The target is a chalcone isomerase domain-containing protein from Thiothrix.

Target sequence: MKRFLKPIMATILCAPLAAFANIPAGLKTVGQGEAFYLGVIKVYDAQLSVSANASRTTVLDASVSRCLKLDYVVELTADKFALAADTILKRQHDAATLARFQPQISQWHDAYQDVQPGDVYRMCYDASTQMTSLLLNGKVGTNVKSAEFASLYFGIWLGEKQPIAQSLRSNLLREL

Starting minibinder sequence: DERADRLNMFAARHIYSFRSERDRQRAISLIFDYFVMPPGSDPERKRRIVREIEELLERNIGDEYDAYRRSQ

This is the structural model for those sequences.
């Protein structure tokens, strides 16, 4: 009577955390809010997630990874995103600054697509690579490698000078 | 035009009273297009937007729109 016990090597496949190459790991949600047009028409729900080293004063720093999630509730064409962003950037920055970033801004705006209710954009800056990624419904549209571009563009929502809406900025930064 | 601006703001303030989801989304798109155009630009397009907004108001919130017109 010989029992051959083959050891079944249970390879514990740690299912890799789905490391989406363009979404930093380990972020914590720190705030959420609603975006309105004309103060009355809801456009999207927004959520900010940041790395553990973030504070209210450092959120735009090159060392801070961050994602902004935008859940749209309206139908809107891509040119309207670009127009809104350009309007805000022009009131926040001088022409010389915007000229320096124009290649990156154009790349980002060219990747915008039309949305319908239920569409989700993510913008994620990864401090370890200094890469900012734009995703629509989980699909990468573009990447820009510049910590300075990330600080400028996330400033649309999070900047101290004339952001898209002061109330939305406060809500996104609530836990910081 | 001040009158056209007031009409589009009225539609925006009542946007969630629209009885048709399709019409509500159309009105939102038109209101956005109306206010992003520079003052004095493309007056024919602005007039077309105003006419379509009036039609959407009539069939979605007709009683409130009738009261609004009387107040103007």
């Amino acid at each position: 009577m010989k029992r051959f016990l083959k050891p079944i090597m249970a390879t514990i496949l740690c299912a890799p955390l789905a490391a989406f190459a363009n979404i930093p790991a380990g972020l914590k949600t720190v705030g959420q809010g609603e975006a309105f047009y004309l103060g009355v028409i809801k456009v999207y729900d927004a959520q900010l997630s940041v790395s553990a080293n973030a504070s209210r004063t450092t959120v735009l720093d090159a060392s801070v990874s961050r994602c902004l999630k935008l859940d749209y509730v309206v139908e809107l064409t891509a040119d309207k995103f670009a127009l809104a962003a350009d309007t805000i950037l022009k009131r926040q920055h001088d022409a010389a600054t915007l000229a320096r970033f124009q290649p990156q801004i154009s790349q980002w705006h060219d990747a915008y697509q039309d949305v319908q209710p239920g569409d989700v954009y993510r913008m994620c800056y990864d401090a370890s690579t200094q890469m900012t990624s734009l995703l629509l419904n989980g699909k990468v549209g573009t990447n820009v490698k510049s910590a300075e571009f990330a600080s400028l563009y996330f400033g649309i929502w999070l900047g101290e000078k004339q952001p898209i809406a002061q109330s939305l900025r406060s809500n996104l930064l609530r836990e910081l | 035009d001040e009158r056209a601006d007031r009409l589009n703001m009225f539609a925006a303030r009542h946007i969630y009273s629209f009885r048709s989801e399709r019409d509500r989304q159309r009105a939102i798109s038109l209101i956005f297009d109306y206010f992003v155009m520079p003052p004095g630009s493309d007056p024919e397009r602005k007039r077309r937007i105003v006419r379509e907004i009036e039609e959407l108001l009539e069939r979605n919130i007709g009683d409130e729109y009738d009261a609004y017109r009387r107040s103007q």

All structures and effects described here are predictions, and none rests on a binding measurement.

## Round 1: four positions in helix 2

The binder mutations Q25->F/I31->V/F32->M/F35->I give a large predicted loss against the starting design, which remains the template. In the template, Q25 hydrogen-bonds to the backbone of target E75, and I31 lies against target I41. Binder F32 contacts target Y37, L76 and K80, while F35 meets target L38. The variant cannot be placed reliably, so no single mutation can be blamed.

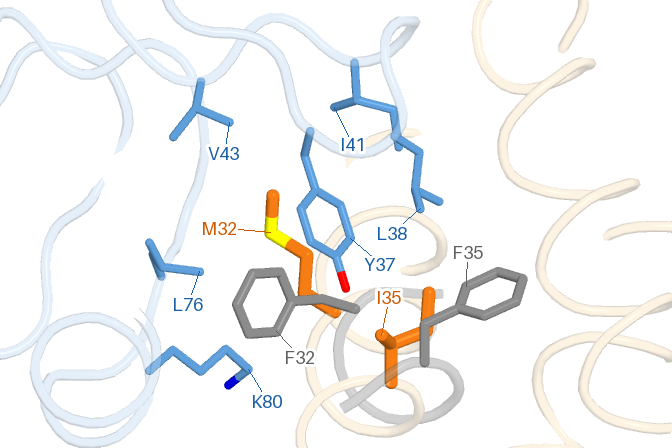
F32->M and F35->I near target Y37, L38, L76 and K80, with old side chains gray, new ones orange and target residues blue. Each close-up shows one of several predicted models, with close polar atoms joined by dashes; the text follows the consensus of the predictions, so the two can differ.

## Round 2: position 55

E55->A leaves predicted binding essentially unchanged and is not kept. Neither glutamate nor alanine at this helix 3 position makes a stable contact with the target.

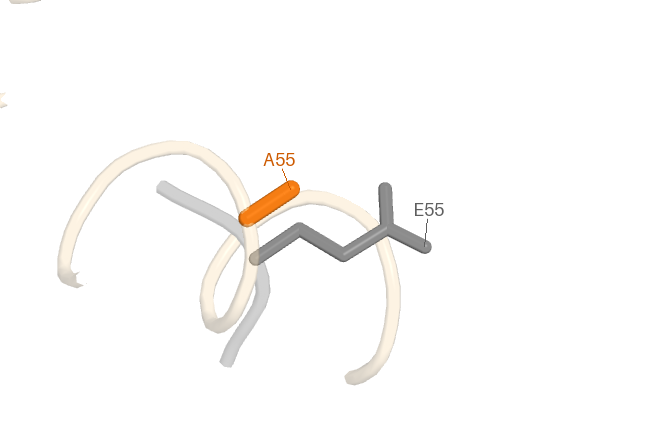
E55->A, with no target residue near enough to draw.

## Round 3: position 12

With A12->R, the binder is predicted to bind much more weakly. In helix 1, the small alanine rests against target I41. Arginine reaches target L38, V40 and I41 and hydrogen-bonds to the L38 backbone, but binder M9 loses its contact with L38. A long, charged side chain probably fits this hydrophobic patch poorly, despite its added contacts.

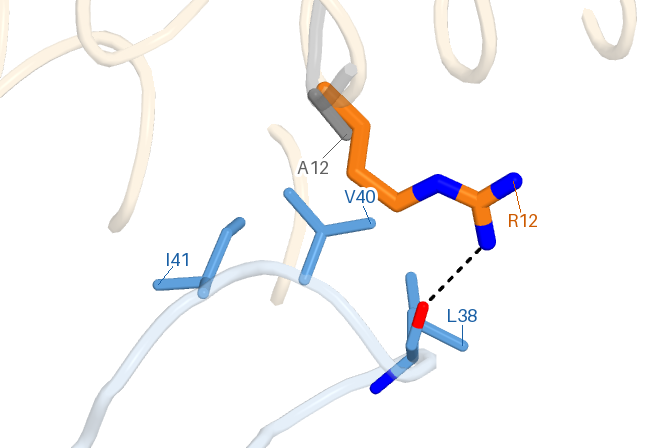
A12->R beside target L38, V40 and I41.

## Round 4: position 32

F32->M produces a predicted gain and becomes the template. Methionine keeps the same target partners as phenylalanine, Y37, L76 and K80, although binder I31 no longer packs against target I41. The contacts alone do not explain the gain, but a flexible hydrophobic chain may fit here better than a rigid ring. The loss in round 1 therefore probably arises from the other three mutations or from the combination.

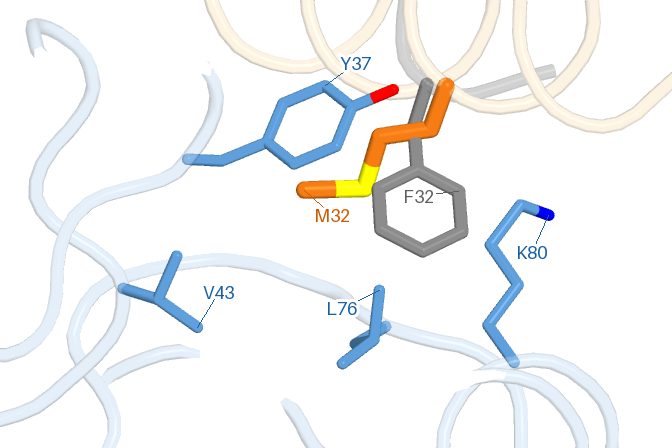
F32->M among target Y37, V43, L76 and K80.

## Round 5: position 25

The Q25->R variant is inferior to the template by the score. The glutamine's hydrogen bond to the backbone of target E75 disappears, and arginine only grazes target P117. Although E75 is acidic, no salt bridge forms. This loop seems to favor a polar group of the right reach over a complementary charge.

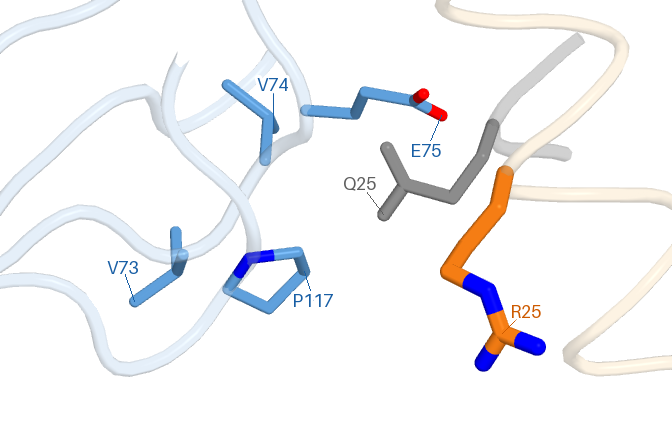
Q25->R near target V73, V74, E75 and P117.

## Round 6: position 31

I31->R causes a large predicted loss. The template's isoleucine only brushes target Y37 and L38, yet the arginine variant has no dependable binding pose. A lightly engaged position can evidently still be sensitive, perhaps because a bulky charged group is hard to accommodate beside these largely nonpolar residues.

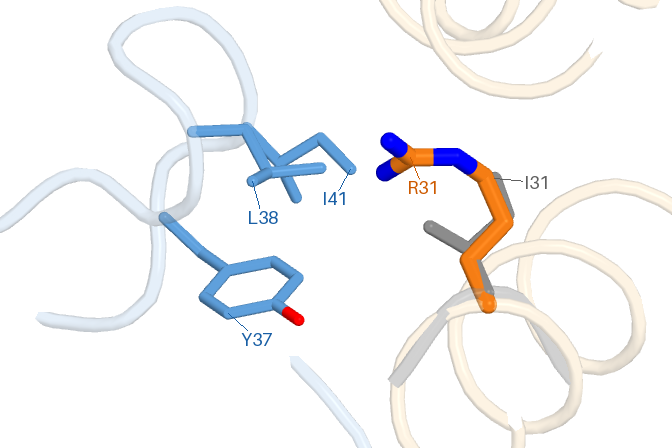
I31->R laid onto the template's pose, near target Y37, L38 and I41.

## Round 7: positions 9, 25, 31 and 33

M9->Q/Q25->S/I31->G/D33->N is far inferior by the score, and its placement on the target is uncertain. In the template, M9 packs against target L38, Q25 bonds to the target E75 backbone, and D33 forms a salt bridge with target K80. The mutations make the first more polar, shorten the second and neutralize the third, while glycine at 31 may destabilize helix 2. Their separate effects are unresolved.

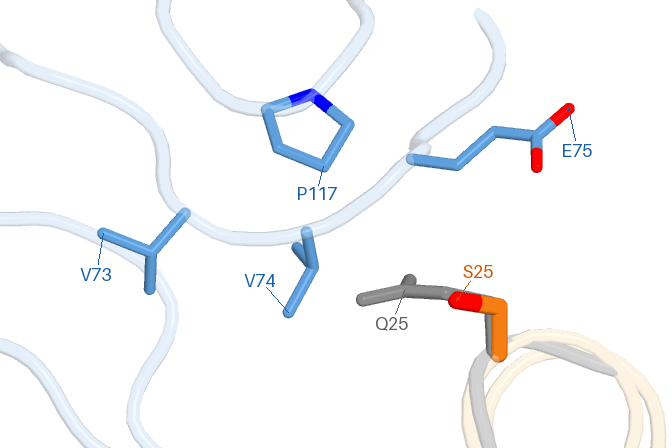
Q25->S laid onto the template's pose, near target V73, V74, E75 and P117.

## Round 8: positions 19, 32, 35 and 53

A large predicted loss follows R19->K/M32->F/F35->L/I53->L. Binder positions 19 and 53 have no lasting target contact before or after. The restored F32 meets target Y37 and L76 but not K80, while L35 retains target L38 and adds Y37. Reversing round 4 plausibly contributes, though these conservative mutations are not tested separately here.

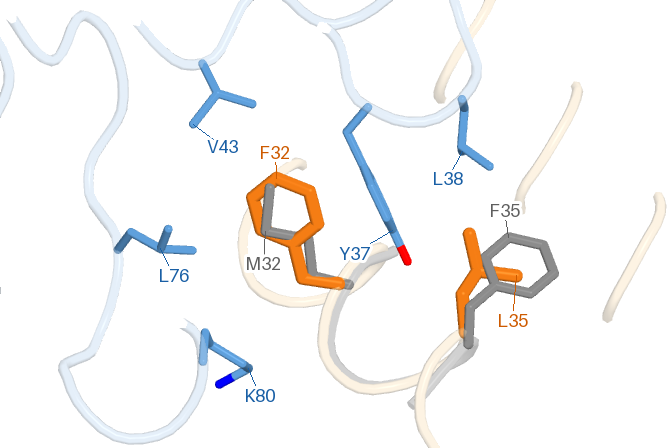
M32->F and F35->L near target Y37, L38, V43, L76 and K80.

## Round 9: position 55 again

E55->A, now on the template carrying M32, again makes no appreciable difference to the score and is not retained. The position still has no steady partner on the target.

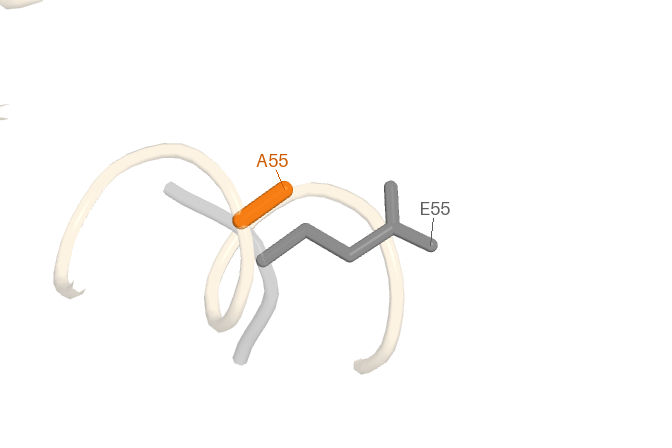
E55->A, with no target residue within drawing range.

## Round 10: positions 12, 13, 28 and 33

The A12->M/R13->K/I28->V/D33->E variant is predicted to bind far more weakly, and no reliable pose emerges. In the template, A12 and I28 both contact target I41, I28 also meets target V74, R13 skims target V40, and D33 pairs with target K80. Charges are preserved, so altered size and reach may be responsible, but no one mutation is isolated.

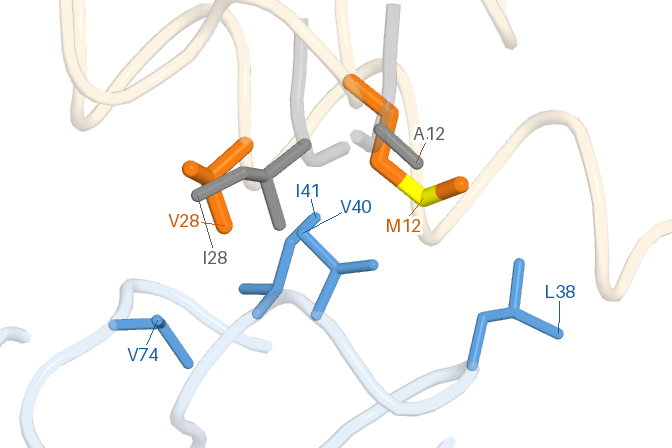
A12->M and I28->V near target L38, V40, I41 and V74.

## Round 11: position 66

D66->A is neutral by the score, and the template stands. This helix 4 position forms no persistent target contact with either side chain, consistent with its charge mattering little to the interface.

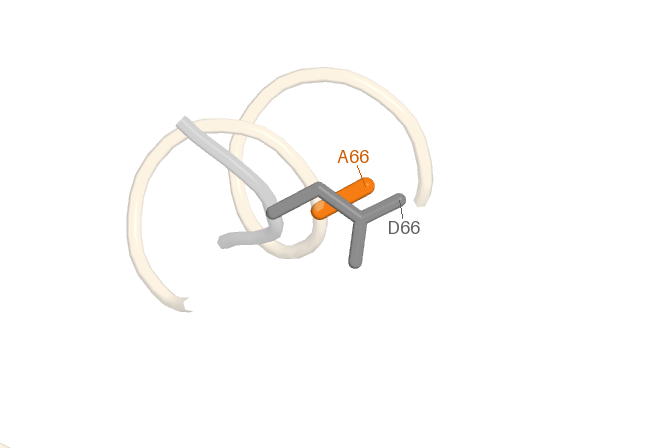
D66->A, with no target residue close enough to show.

## Round 12: positions 13, 16, 32 and 35

R13->F/Y16->D/M32->E/F35->R leads to a large predicted loss, and the binder adopts a different pose. F13 leaves target V40 to pack against A84, T87, I88 and I164, with a backbone hydrogen bond to target R91. Binder D16 lacks the tyrosine's hydrogen bond to the target K42 backbone, E32 merely grazes target L38, and R35 rests on target Y37 instead of L38. Placing charges at three interface positions probably disfavors the original pose, and the new contacts do not compensate.

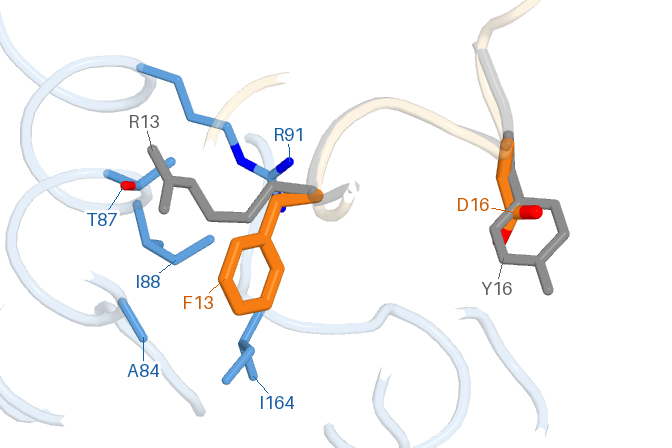
R13->F and Y16->D, with the old binder laid onto the new pose and target A84, T87, I88, R91 and I164 drawn.

## Round 13: positions 8, 37, 46 and 55

With N8->A/M37->I/K46->S/E55->A, the binder is predicted to bind more tightly, and all four mutations enter the template. None of these binder positions holds a steady target contact before or after, so direct contacts do not explain the gain. An effect on the binder's own fold is possible. E55->A alone is neutral in earlier rounds, which points to the other mutations or their combination.

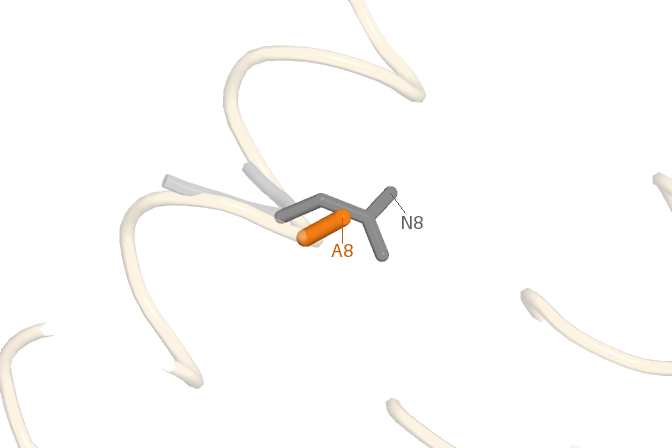
N8->A, with no target residue near enough to appear.

## Round 14: position 16

Y16->I results in a predicted loss. The helix 1 tyrosine hydrogen-bonds to the backbone of K42, in a strand of the target, whereas isoleucine makes no stable contact. The shorter side chain has no hydroxyl and presumably can neither reach nor bond to that backbone.

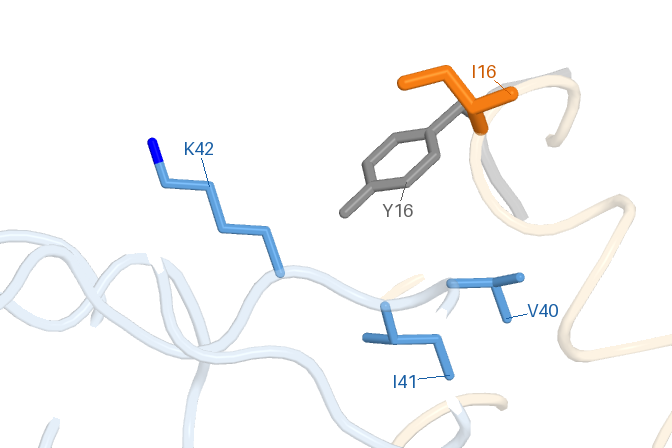
Y16->I beside target V40, I41 and K42.

## Round 15: position 24

R24->F scores about level with the template and is not adopted. Although this position lies in helix 2 next to binder Q25, neither arginine nor the aromatic ring engages the target consistently.

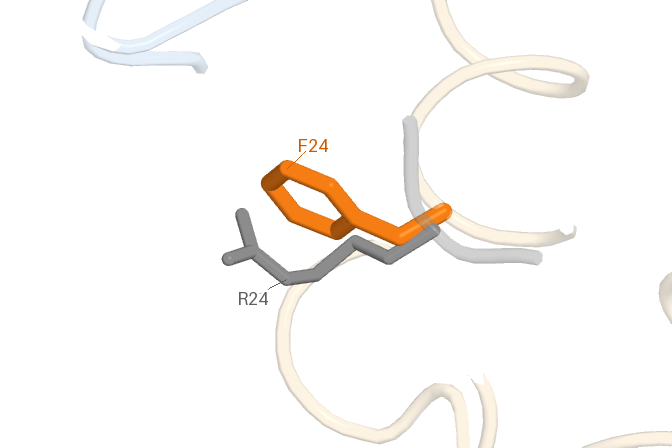
R24->F, with no target residue close enough to draw.

## Round 16: positions 13, 25, 31 and 32

By the score, R13->H/Q25->E/I31->Y/M32->Y is far inferior, and the variant has no trustworthy pose. Template Q25, which now also packs against target V74, bonds to the target E75 backbone, and a glutamate side chain would ordinarily be unable to donate that hydrogen bond. Two tyrosines may also crowd the target surface around Y37, L76 and K80, where M32 sits. These explanations cannot be separated from each other or from the loss of R13, which lightly touches target V40.

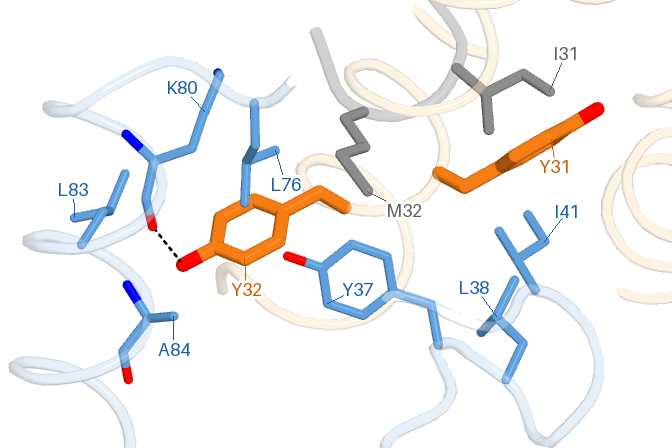
M32->Y and I31->Y near target Y37, L38, I41, L76, K80 and L83.

## Round 17: position 36

The V36->P variant is predicted to bind more weakly. Valine packs against L83 in a target helix, while proline makes only slight contact with target Y37. Binder I31 gains packing with target I41, binder I37 with target T87, and binder F35 forms a backbone hydrogen bond with target Y37. However, M9 loses target L38. Proline probably distorts the end of helix 2, exchanging useful contacts for less valuable ones.

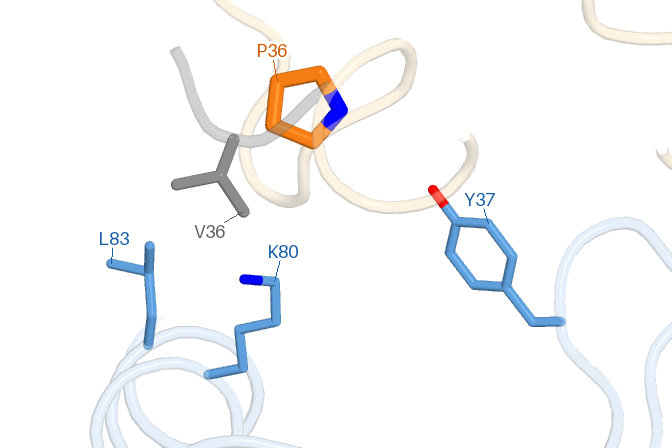
V36->P near target Y37, K80 and L83.

## Round 18: position 16 again

Y16->W brings a predicted loss. Tryptophan only brushes target V40, I41 and K42, and the hydrogen bond to the K42 backbone is gone. Together with round 14, this suggests that the placement of the tyrosine hydroxyl matters more than hydrophobic bulk or aromaticity.

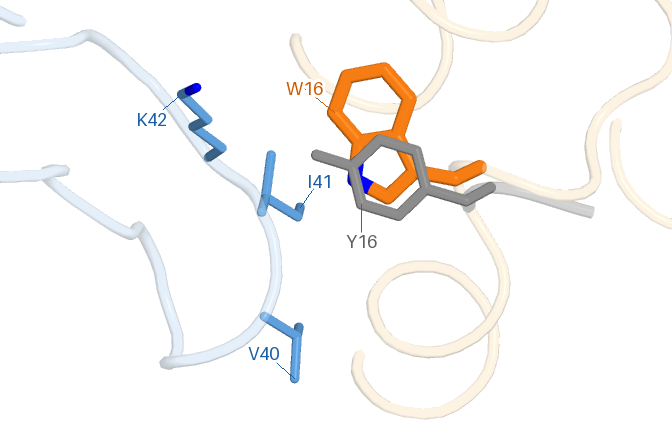
Y16->W beside target V40, I41 and K42.

## The final design

The best design is the template from round 13, carrying N8->A/F32->M/M37->I/K46->S/E55->A relative to the start. It is superior to the starting design by the score, and its interface is predicted with confidence.

Final sequence: DERADRLAMFAARHIYSFRSERDRQRAISLIMDYFVIPPGSDPERSRRIVREIEALLERNIGDEYDAYRRSQ

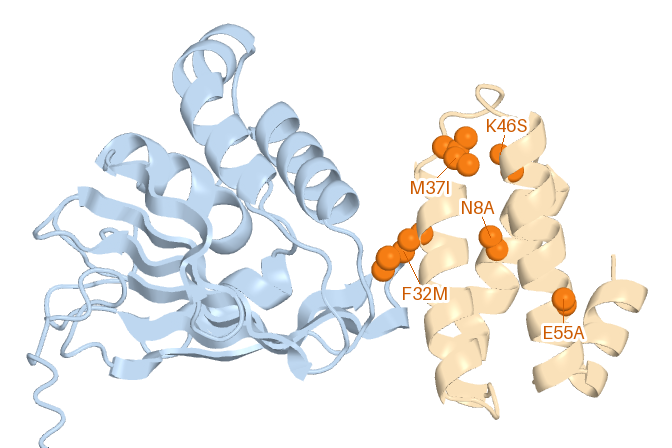
The final complex, with the target pale blue, the binder pale orange and side chains that differ from the start as orange spheres.

## What the predictions favor

The predictions favor hydrophobic packing from binder helices 1 and 2. M9 and F35 cover target L38, I15 and I28 meet target I41, and V36 rests on target L83. At binder position 32, against target Y37, L76 and K80, methionine is preferred to phenylalanine, the only gain traced to one mutation.

Three polar interactions accompany this packing. Binder Y16 bonds to the target K42 backbone and is favored over isoleucine or tryptophan. Binder Q25 bonds to the target E75 backbone, packs against V74 and is favored over arginine. Binder D33 pairs with target K80, although its contribution is never tested alone.

The predictions disfavor arginine at binder positions 12 and 31, where alanine and isoleucine do much better, and proline at 36. Every variant that changes several interface positions at once is predicted to bind far more weakly. Positions 24, 55 and 66 tolerate the substitutions tried, and mutations outside the contact surface can together give a predicted gain.